# Designing a minibinder for a DUF123 domain-containing protein

The target is a DUF123 domain-containing protein, or possibly one domain of it. Its site combines an exposed β-strand edge with neighbouring helices and loops.

Target sequence: MKGIYILVVNLQNDSKIRIGSMGIIPFRKGTYAYVGSAMGGLEARIRRHLRTRKKLHWHIDYLLKRAVVMKVLVKGTSSKSEECRTAGLLQSFGAAAVEDFGSSDCKCASHLFYFNSIPELQISNFTKHENPACMQ

Starting binder, 76 residues: QSKSFYIVIDEDGKEYYYKVVVEVEKNEKGEKVRVLVLILEKNKSKPSPEVEKIAKMLAELRFPDEKFEKIIFKKQ

This is the structural model for those sequences.
């Protein structure tokens, strides 16, 4: 299966984390959602994200060393554009973007979002657009 | 504490919701063992083998330092 995924992660304490070339970034404790895609395969990509020993390559790799994964959402699609569309939906729900996180080569402001309130289970409801009447 | 882990898999517009819990059972020797349980919630349709494979993999990866006696699929 190829497509997009969301990692919902919790950071237990306020932290200053080195995020690759972005430098040291302050993160508030709480819940974050990360949007990614794996056109080469969701299983292999998510397995790589969740293993503890790996070469730090993506911005998300640095965060995942400090945060606990609470929920994983996966959606099969052949369209890589669904990644940025999904990131836009998260932002439209009022989640605060972590500027430039995971989005250096796309038009999205970010692929990582912070949620102000708990519980953050409402993030899964973004798939309610199973009947999208948007433009083709 | 009671921590819940959730997996949502969308395959062809059908969403499969799994609640993942760790339970403690006793084996045949009376020893306490840990069991990984995936509970399919809210869904009447039988998941495909690929959905179940992905759900199992994600559940196992969430608890990387834990050894489980077995993995059980349940339907709510």
């Amino acid at each position: 299966m190829k497509g997009i995924y969301i990692l919902v992660v919790n950071l237990q304490n306020d932290s200053k984390i080195r995020i690759g070339s972005m430098g040291i970034i302050p993160f508030r404790k709480g819940t974050y959602a990360y949007v990614g895609s794996a056109m080469g395969g969701l299983e292999a990509r998510i397995r790589r994200h969740l293993r503890t020993r790996k070469k730090l390559h993506w911005h998300i790799d640095y965060l995942l060393k400090r945060a606990v994964v609470m929920k994983v959402l996966v959606k099969g699609t052949s369209s890589k554009s669904e990644e940025c569309r999904t990131a836009g939906l998260l932002q439209s729900f009022g989640a605060a973007a972590v500027e430039d996180f995971g989005s250096s080569d796309c038009k999205c402001a970010s692929h990582l979002f912070y949620f102000n309130s708990i519980p953050e289970l409402q993030i899964s409801n973004f798939t309610k657009h199973e009947n999208p009447a948007c433009m083709q | 504490q009671s921590k819940s882990f959730y997996i949502v898999i969308d395959e062809d517009g059908k969403e499969y919701y799994y609640k993942v819990v760790v339970e403690v059972e006793k084996n045949e020797k009376g020893e306490k063992v840990r069991v990984l349980v995936l509970i399919l919630e809210k869904n009447k349709s039988k998941p495909s083998p690929e959905v179940e494979k992905i759900a199992k993999m994600l559940a196992e990866l969430r608890f990387p330092d834990e050894k489980f006696e077995k993995i059980i699929f349940k339907k709510q």

All structures here are modelled, so every effect on binding is a prediction, not a measurement.

The binder's first strand pairs with target Met70 to Gly76, while its helix lies against target Glu43, Ile46, Arg47 and Leu50. Each variant makes substitutions in the baseline, the best binder so far, and is compared with it.

## The paired strand

Q: Binder Phe5 packs on target Val69 through Val72, Tyr6 forms backbone hydrogen bonds with target Met70 and Val72, Met57 touches target Glu43, and Glu50 has no steady partner. What's the verdict on F5W/Y6H/E50F/M57V?

A: Unfavourable, with weaker predicted binding. The binder shifts: Trp5 and His6 have no steady contacts, Phe50 meets target Leu42, Glu43 and Val74, and Val57 meets target Leu50. Lost strand pairing may be the cost, but no single substitution can be blamed.

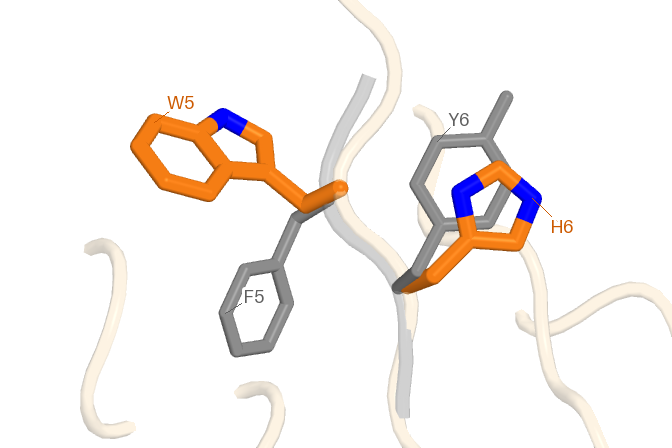
Y6H and F5W, with the old binder laid onto the new pose and no target residue near enough to draw; close-ups show old side chains gray, new ones orange and target residues blue. Only one of the repeated predictions is pictured each time, with dashes for its possible hydrogen bonds; a bond that most other predictions lack is treated as absent in the text.

Q: Binder Ile9 rests on target Val74. Does I9W weaken the interaction?

A: Yes, predicted binding is far weaker, and no reliable pose emerges. The indole ring is probably too large for this space.

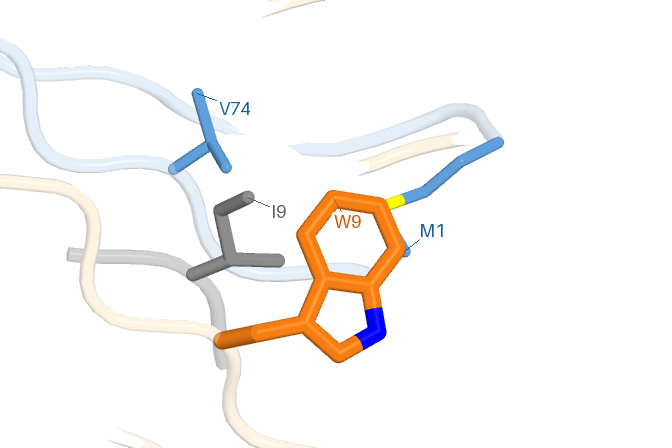
I9W laid onto the earlier pose, beside target Met1 and Val74.

Q: Binder Glu11 touches target Met1. Is E11P likely to make the binder stickier?

A: No, likely far less sticky, with no convincing placement. Proline restricts the backbone and may distort the end of the strand.

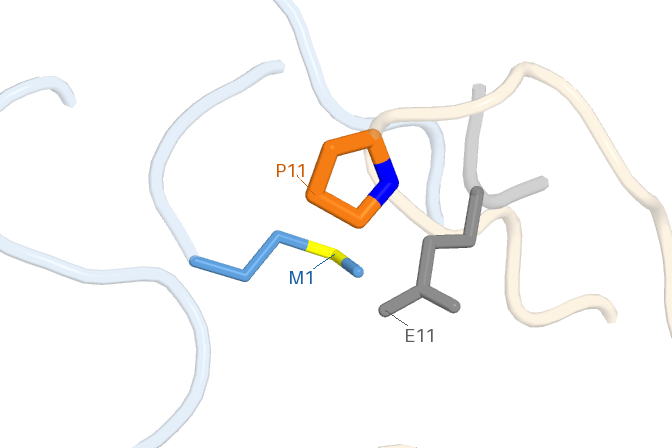
E11P laid onto the earlier pose, near target Met1.

Q: Binder Asp10 pairs its backbone with target Val74 and Gly76 and packs on target Lys75. How does D10P fare?

A: Very unfavourably, with much weaker predicted binding. The model cannot settle on a complex, plausibly because proline lacks the amide hydrogen that strand pairing uses.

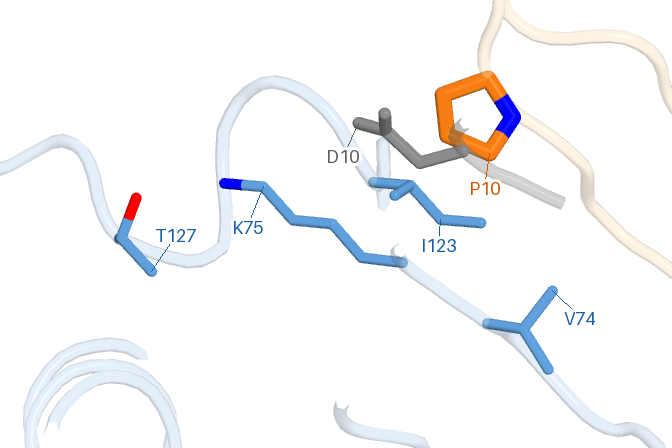
D10P with target Val74, Lys75, Ile123 and Thr127.

## The helix and the strands beside it

Q: Binder Met57 lies against target Glu43. Does M57N loosen the interaction?

A: Yes, greatly, the model predicts, and the pose becomes uncertain. Short, polar asparagine probably cannot replace methionine's long, flexible packing surface.

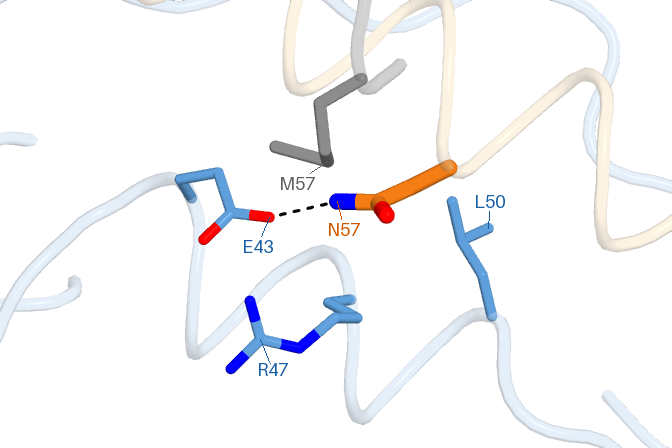
M57N with target Glu43, Arg47 and Leu50.

Q: Binder Glu15, on the second strand, hydrogen-bonds to target Thr127, and Met57 still touches target Glu43. Is E15D/M57Q likely to add stickiness?

A: No, a large loss is expected, and no dependable pose is found. Aspartate shortens the reach and glutamine adds polarity; either or both could be responsible.

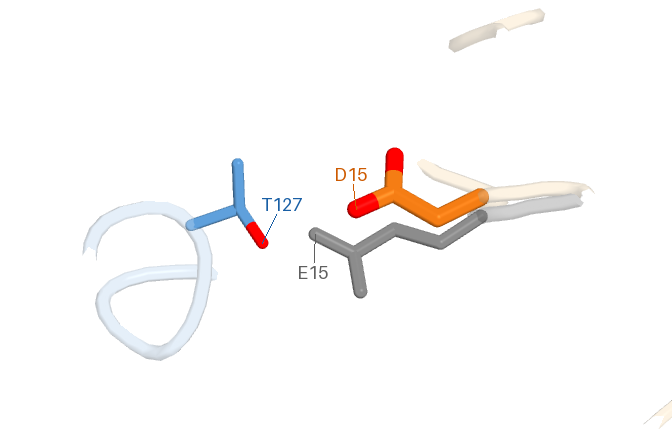
E15D laid onto the earlier pose, near target Thr127.

Q: Binder Arg62 hydrogen-bonds to the backbone of target Val69. What's the verdict on R62E?

A: Strongly unfavourable for predicted binding, leaving no trustworthy pose. Arginine can donate a hydrogen bond to a backbone carbonyl, whereas charged glutamate cannot, which may explain the loss.

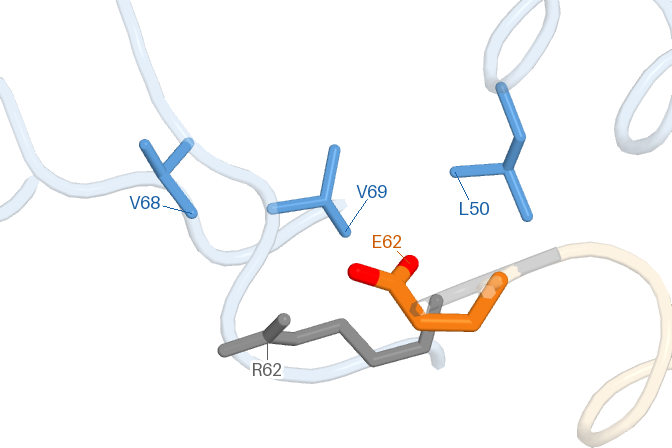
R62E with target Leu50, Val68 and Val69.

Q: Binder Asp10 pairs with target Val74 and Gly76, and Leu58 packs on target Ile46. Does D10L/L58F weaken the interaction?

A: Yes, severely in the prediction, with no clear docking position. Phenylalanine may crowd the helix contact, or leucine may suit the surroundings of target Lys75 poorly; this variant cannot separate the two.

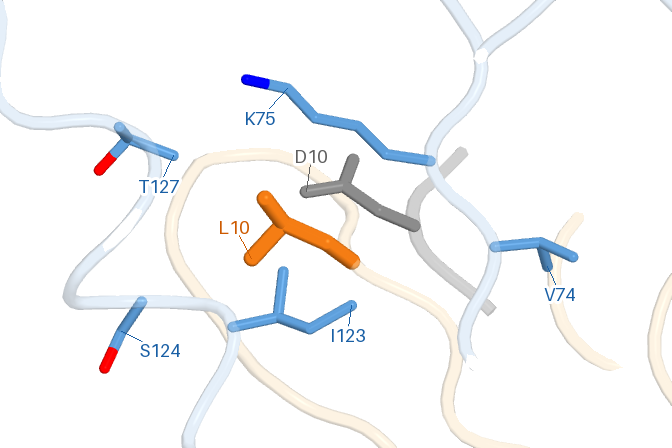
D10L with target Val74, Lys75, Ile123, Ser124 and Thr127.

Q: Binder Val8 pairs with target Val72 and Val74 and packs on target Leu73. Is V8F likely to make the binder stickier?

A: No, likely far less sticky. Yet Phe8 keeps those contacts and adds target Phe126, so the contacts don't explain the result. An extra hydrophobic contact is no guarantee of improvement.

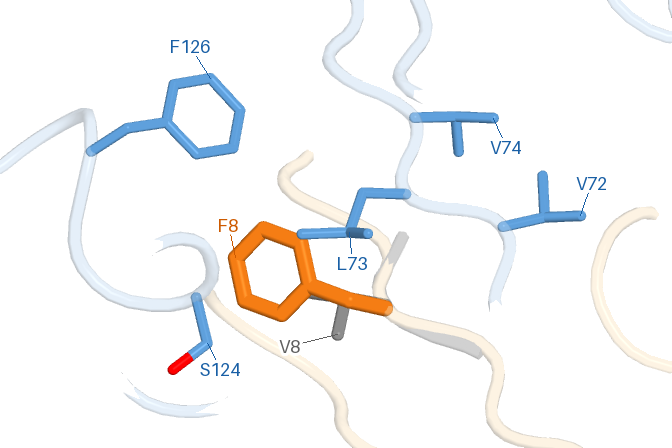
V8F with target Val72, Leu73, Val74, Ser124 and Phe126.

## The flanking loops and the helix face

Q: Binder Lys3, in the loop before the first strand, has no steady target contact. What's the verdict on K3L?

A: Favourable: predicted binding improves, and this variant becomes the baseline. Leu3 packs on target Met70, probably extending the hydrophobic contact at this end of the strand.

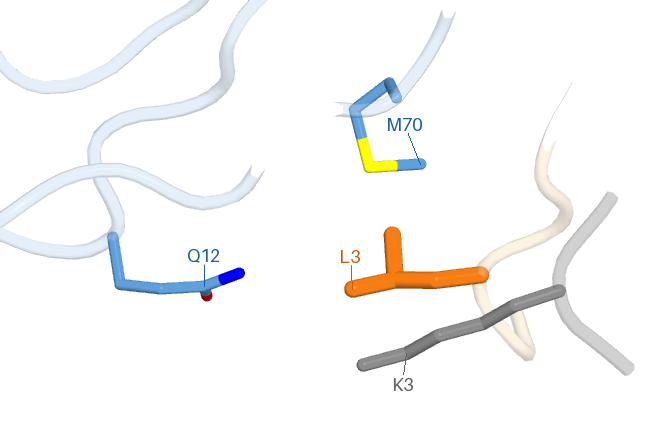
K3L with target Gln12 and Met70.

Q: Binder Ser4 grazes target Met70, and Asp10 now pairs with target Val74 and packs on target Lys75 and Ile123. Leu61 lies on target Arg47 and Leu50, while Pro64 brushes target Leu50 and Thr52. Does S4Y/D10E/L61A/P64D weaken the interaction?

A: No, the modelled interaction tightens, and all four substitutions carry forward. Tyr4, Glu10 and Ala61 keep their predecessors' partners, while Asp64 hydrogen-bonds to the backbone of target Thr52. Binder Ile54 gains target Glu43 and Met57 gains target Arg47, although binder Glu50 nears the like-charged target Glu43. Binder Glu15 and Leu58 lose contacts with target Ile123 and Val72, respectively. The new bond may help, and small alanine may let the helix resettle, but neither is tested alone.

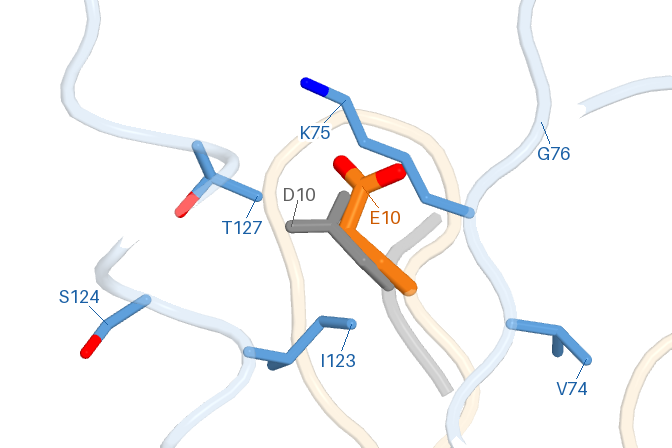
D10E with target Val74, Lys75, Gly76, Ile123, Ser124 and Thr127.

Q: Binder Ile54 touches target Met1 and Glu43, and Asp64 bonds to target Thr52. Is I54L/D64E likely to be stickier?

A: No, likely unchanged, so the baseline stays. Leu54 keeps only target Glu43, Glu64 merely skims target Arg51, and binder Met57 loses target Arg47. In exchange, binder Glu15 bonds to target Thr127, Arg62 packs on target Leu50, and Glu50 moves away from target Glu43. These shifts may cancel, and the bond to target Thr52 seems dispensable.

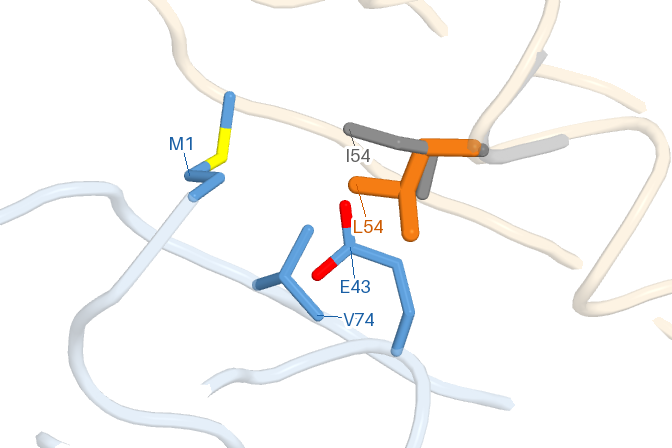
I54L with target Met1, Glu43 and Val74.

Q: Binder Leu3 sits against target Met70. What about L3I?

A: Neutral. Predicted binding is about the same, and leucine stays. Ile3 makes no steady contact, so touching target Met70 may not be the whole reason for the earlier gain; removing lysine could also matter.

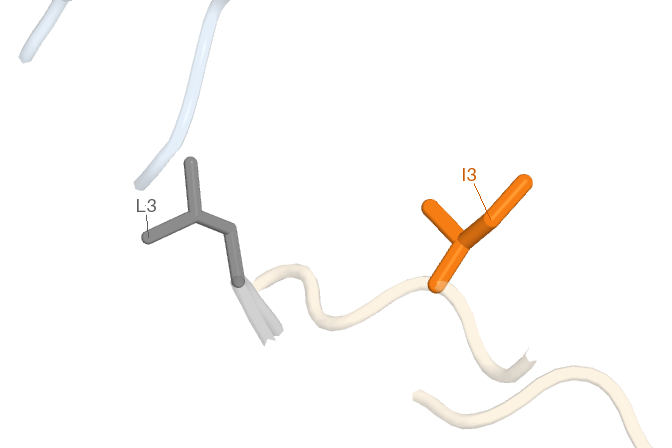
L3I, with the old binder laid onto the new pose and no target residue near enough to draw.

Q: Binder Tyr4 and Glu11 lightly touch target Met70 and Met1, respectively. Ala61 packs on target Arg47 and Leu50, and Arg62 bonds to target Val69. Does Y4K/E11D/A61E/R62H weaken the interaction?

A: Yes, by a wide predicted margin. Lys4, Asp11 and Glu61 keep the same partners, and binder Glu15 gains packing on target Thr127, but His62 touches target Val69 without the hydrogen bond. That loss fits the R62E result, though a charge beside target Leu50, or the other substitutions, could contribute.

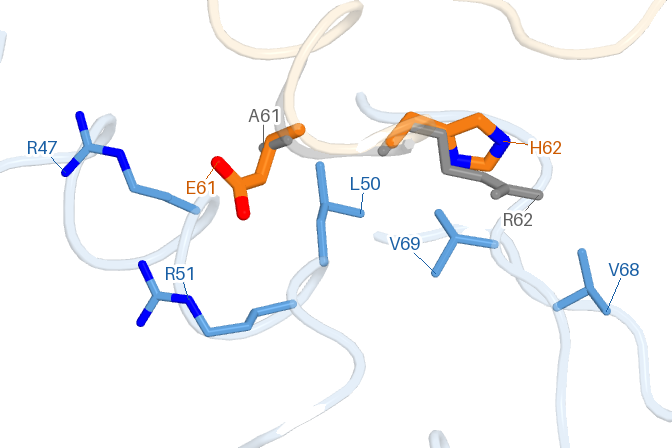
A61E and R62H with target Arg47, Leu50, Arg51, Val68 and Val69.

## The centre of the strand pair

Q: Binder Val8 pairs with target Val72 and Val74 and touches target Leu73, while Leu58 contacts target Ile46. Is V8E/L58I likely to make the binder stickier?

A: Yes, likely stickier, and both substitutions enter the baseline. Glu8 keeps valine's contacts, forms a salt bridge with target Lys71 and hydrogen-bonds to the backbone of target Ile123. Ile58 packs on target Ile46 and Val72. Binder Glu10, Glu11 and Glu15 also engage target Gly76, Met1 and Thr127, respectively. Glutamate seems to reach polar partners that valine and phenylalanine cannot bond with, but Ile58 may share the credit.

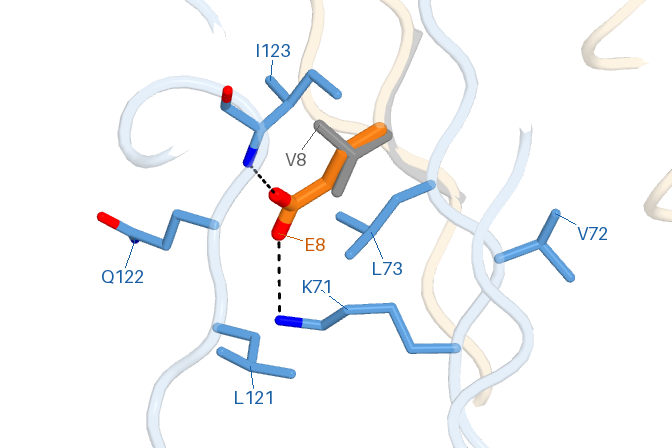
V8E with target Lys71, Val72, Leu73, Leu121, Gln122 and Ile123.

Q: Binder Ile7 makes only glancing contact with target Val72. What's the verdict on I7K?

A: Very unfavourable: predicted binding drops sharply, and no credible pose remains. So light a contact hardly explains this. Lysine may bring charge into a hydrophobic space or unsettle the binder's own fold.

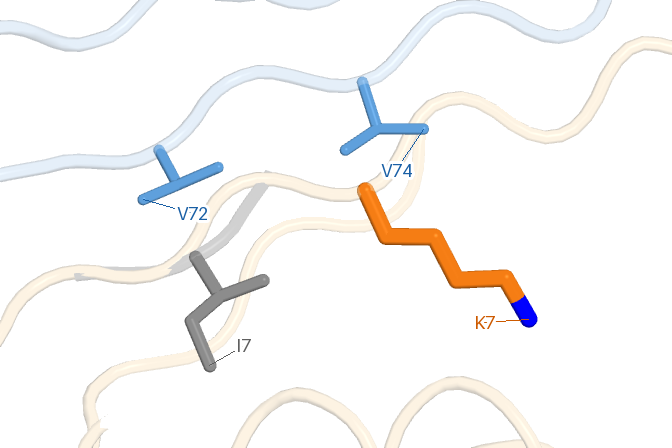
I7K laid onto the earlier pose, beside target Val72 and Val74.

Q: Binder Tyr6 pairs with target Met70 and Val72 and packs on target Lys71. Does Y6F weaken the interaction?

A: No, the predicted interaction is essentially unaffected, and the baseline keeps tyrosine. Phe6 makes the same contacts, suggesting the hydroxyl adds little. Elsewhere, binder Lys53 loses its packing on target Glu43, and binder Glu50 draws away from that like charge.

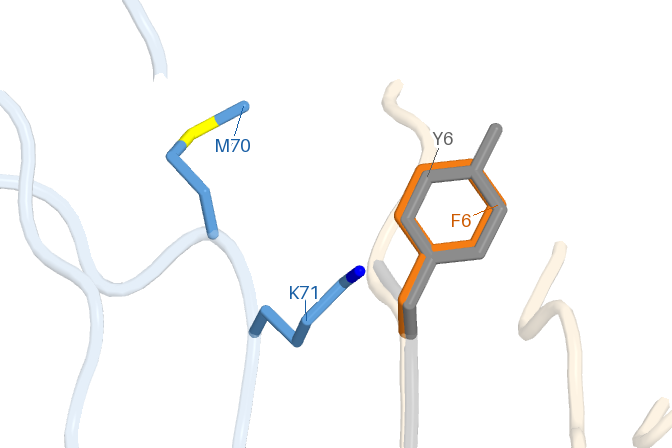
Y6F with target Met70 and Lys71.

## What the target asks of a binder

The best design carries K3L/S4Y/V8E/D10E/L58I/L61A/P64D. It is predicted to bind far better than the start, with a confidently modelled interface.

Final sequence: QSLYFYIEIEEDGKEYYYKVVVEVEKNEKGEKVRVLVLILEKNKSKPSPEVEKIAKMIAEARFDDEKFEKIIFKKQ

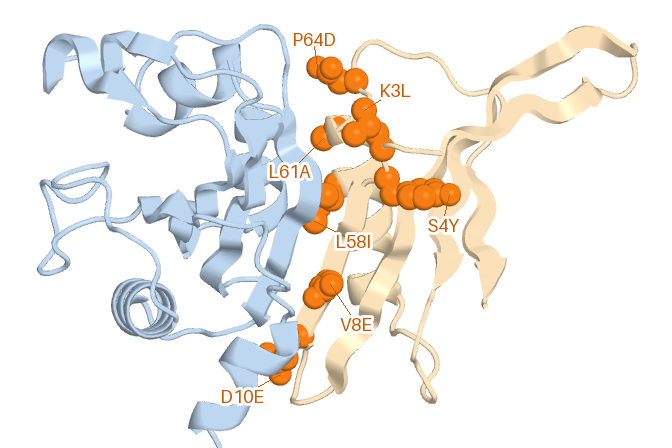
The final complex, with the target pale blue, the binder pale orange and side chains that differ from the start as orange spheres.

The predictions favour a binder strand whose positions 6, 8 and 10 pair with the backbone of target Met70, Val72, Val74 and Gly76. Around that pairing, they favour leucine or isoleucine at binder position 3, phenylalanine retained at 5, tyrosine or phenylalanine at 6, and isoleucine at 7 and 9. Glu8 suits target Lys71 and Ile123, and Glu15 reaches target Thr127, although neither binder residue's benefit is isolated.

On the binder helix, the favoured arrangement has Met57 across target Glu43, Ile46 and Arg47, Ile58 against target Ile46 and Val72, and Ala61 by target Leu50. Binder Arg62 supplies a hydrogen bond to the backbone of target Val69, while position 64 appears more tolerant.

The predictions argue against proline at binder positions 10 and 11, phenylalanine at 8, tryptophan at 9, lysine at 7, a short polar side chain at 57, and giving up arginine at 62.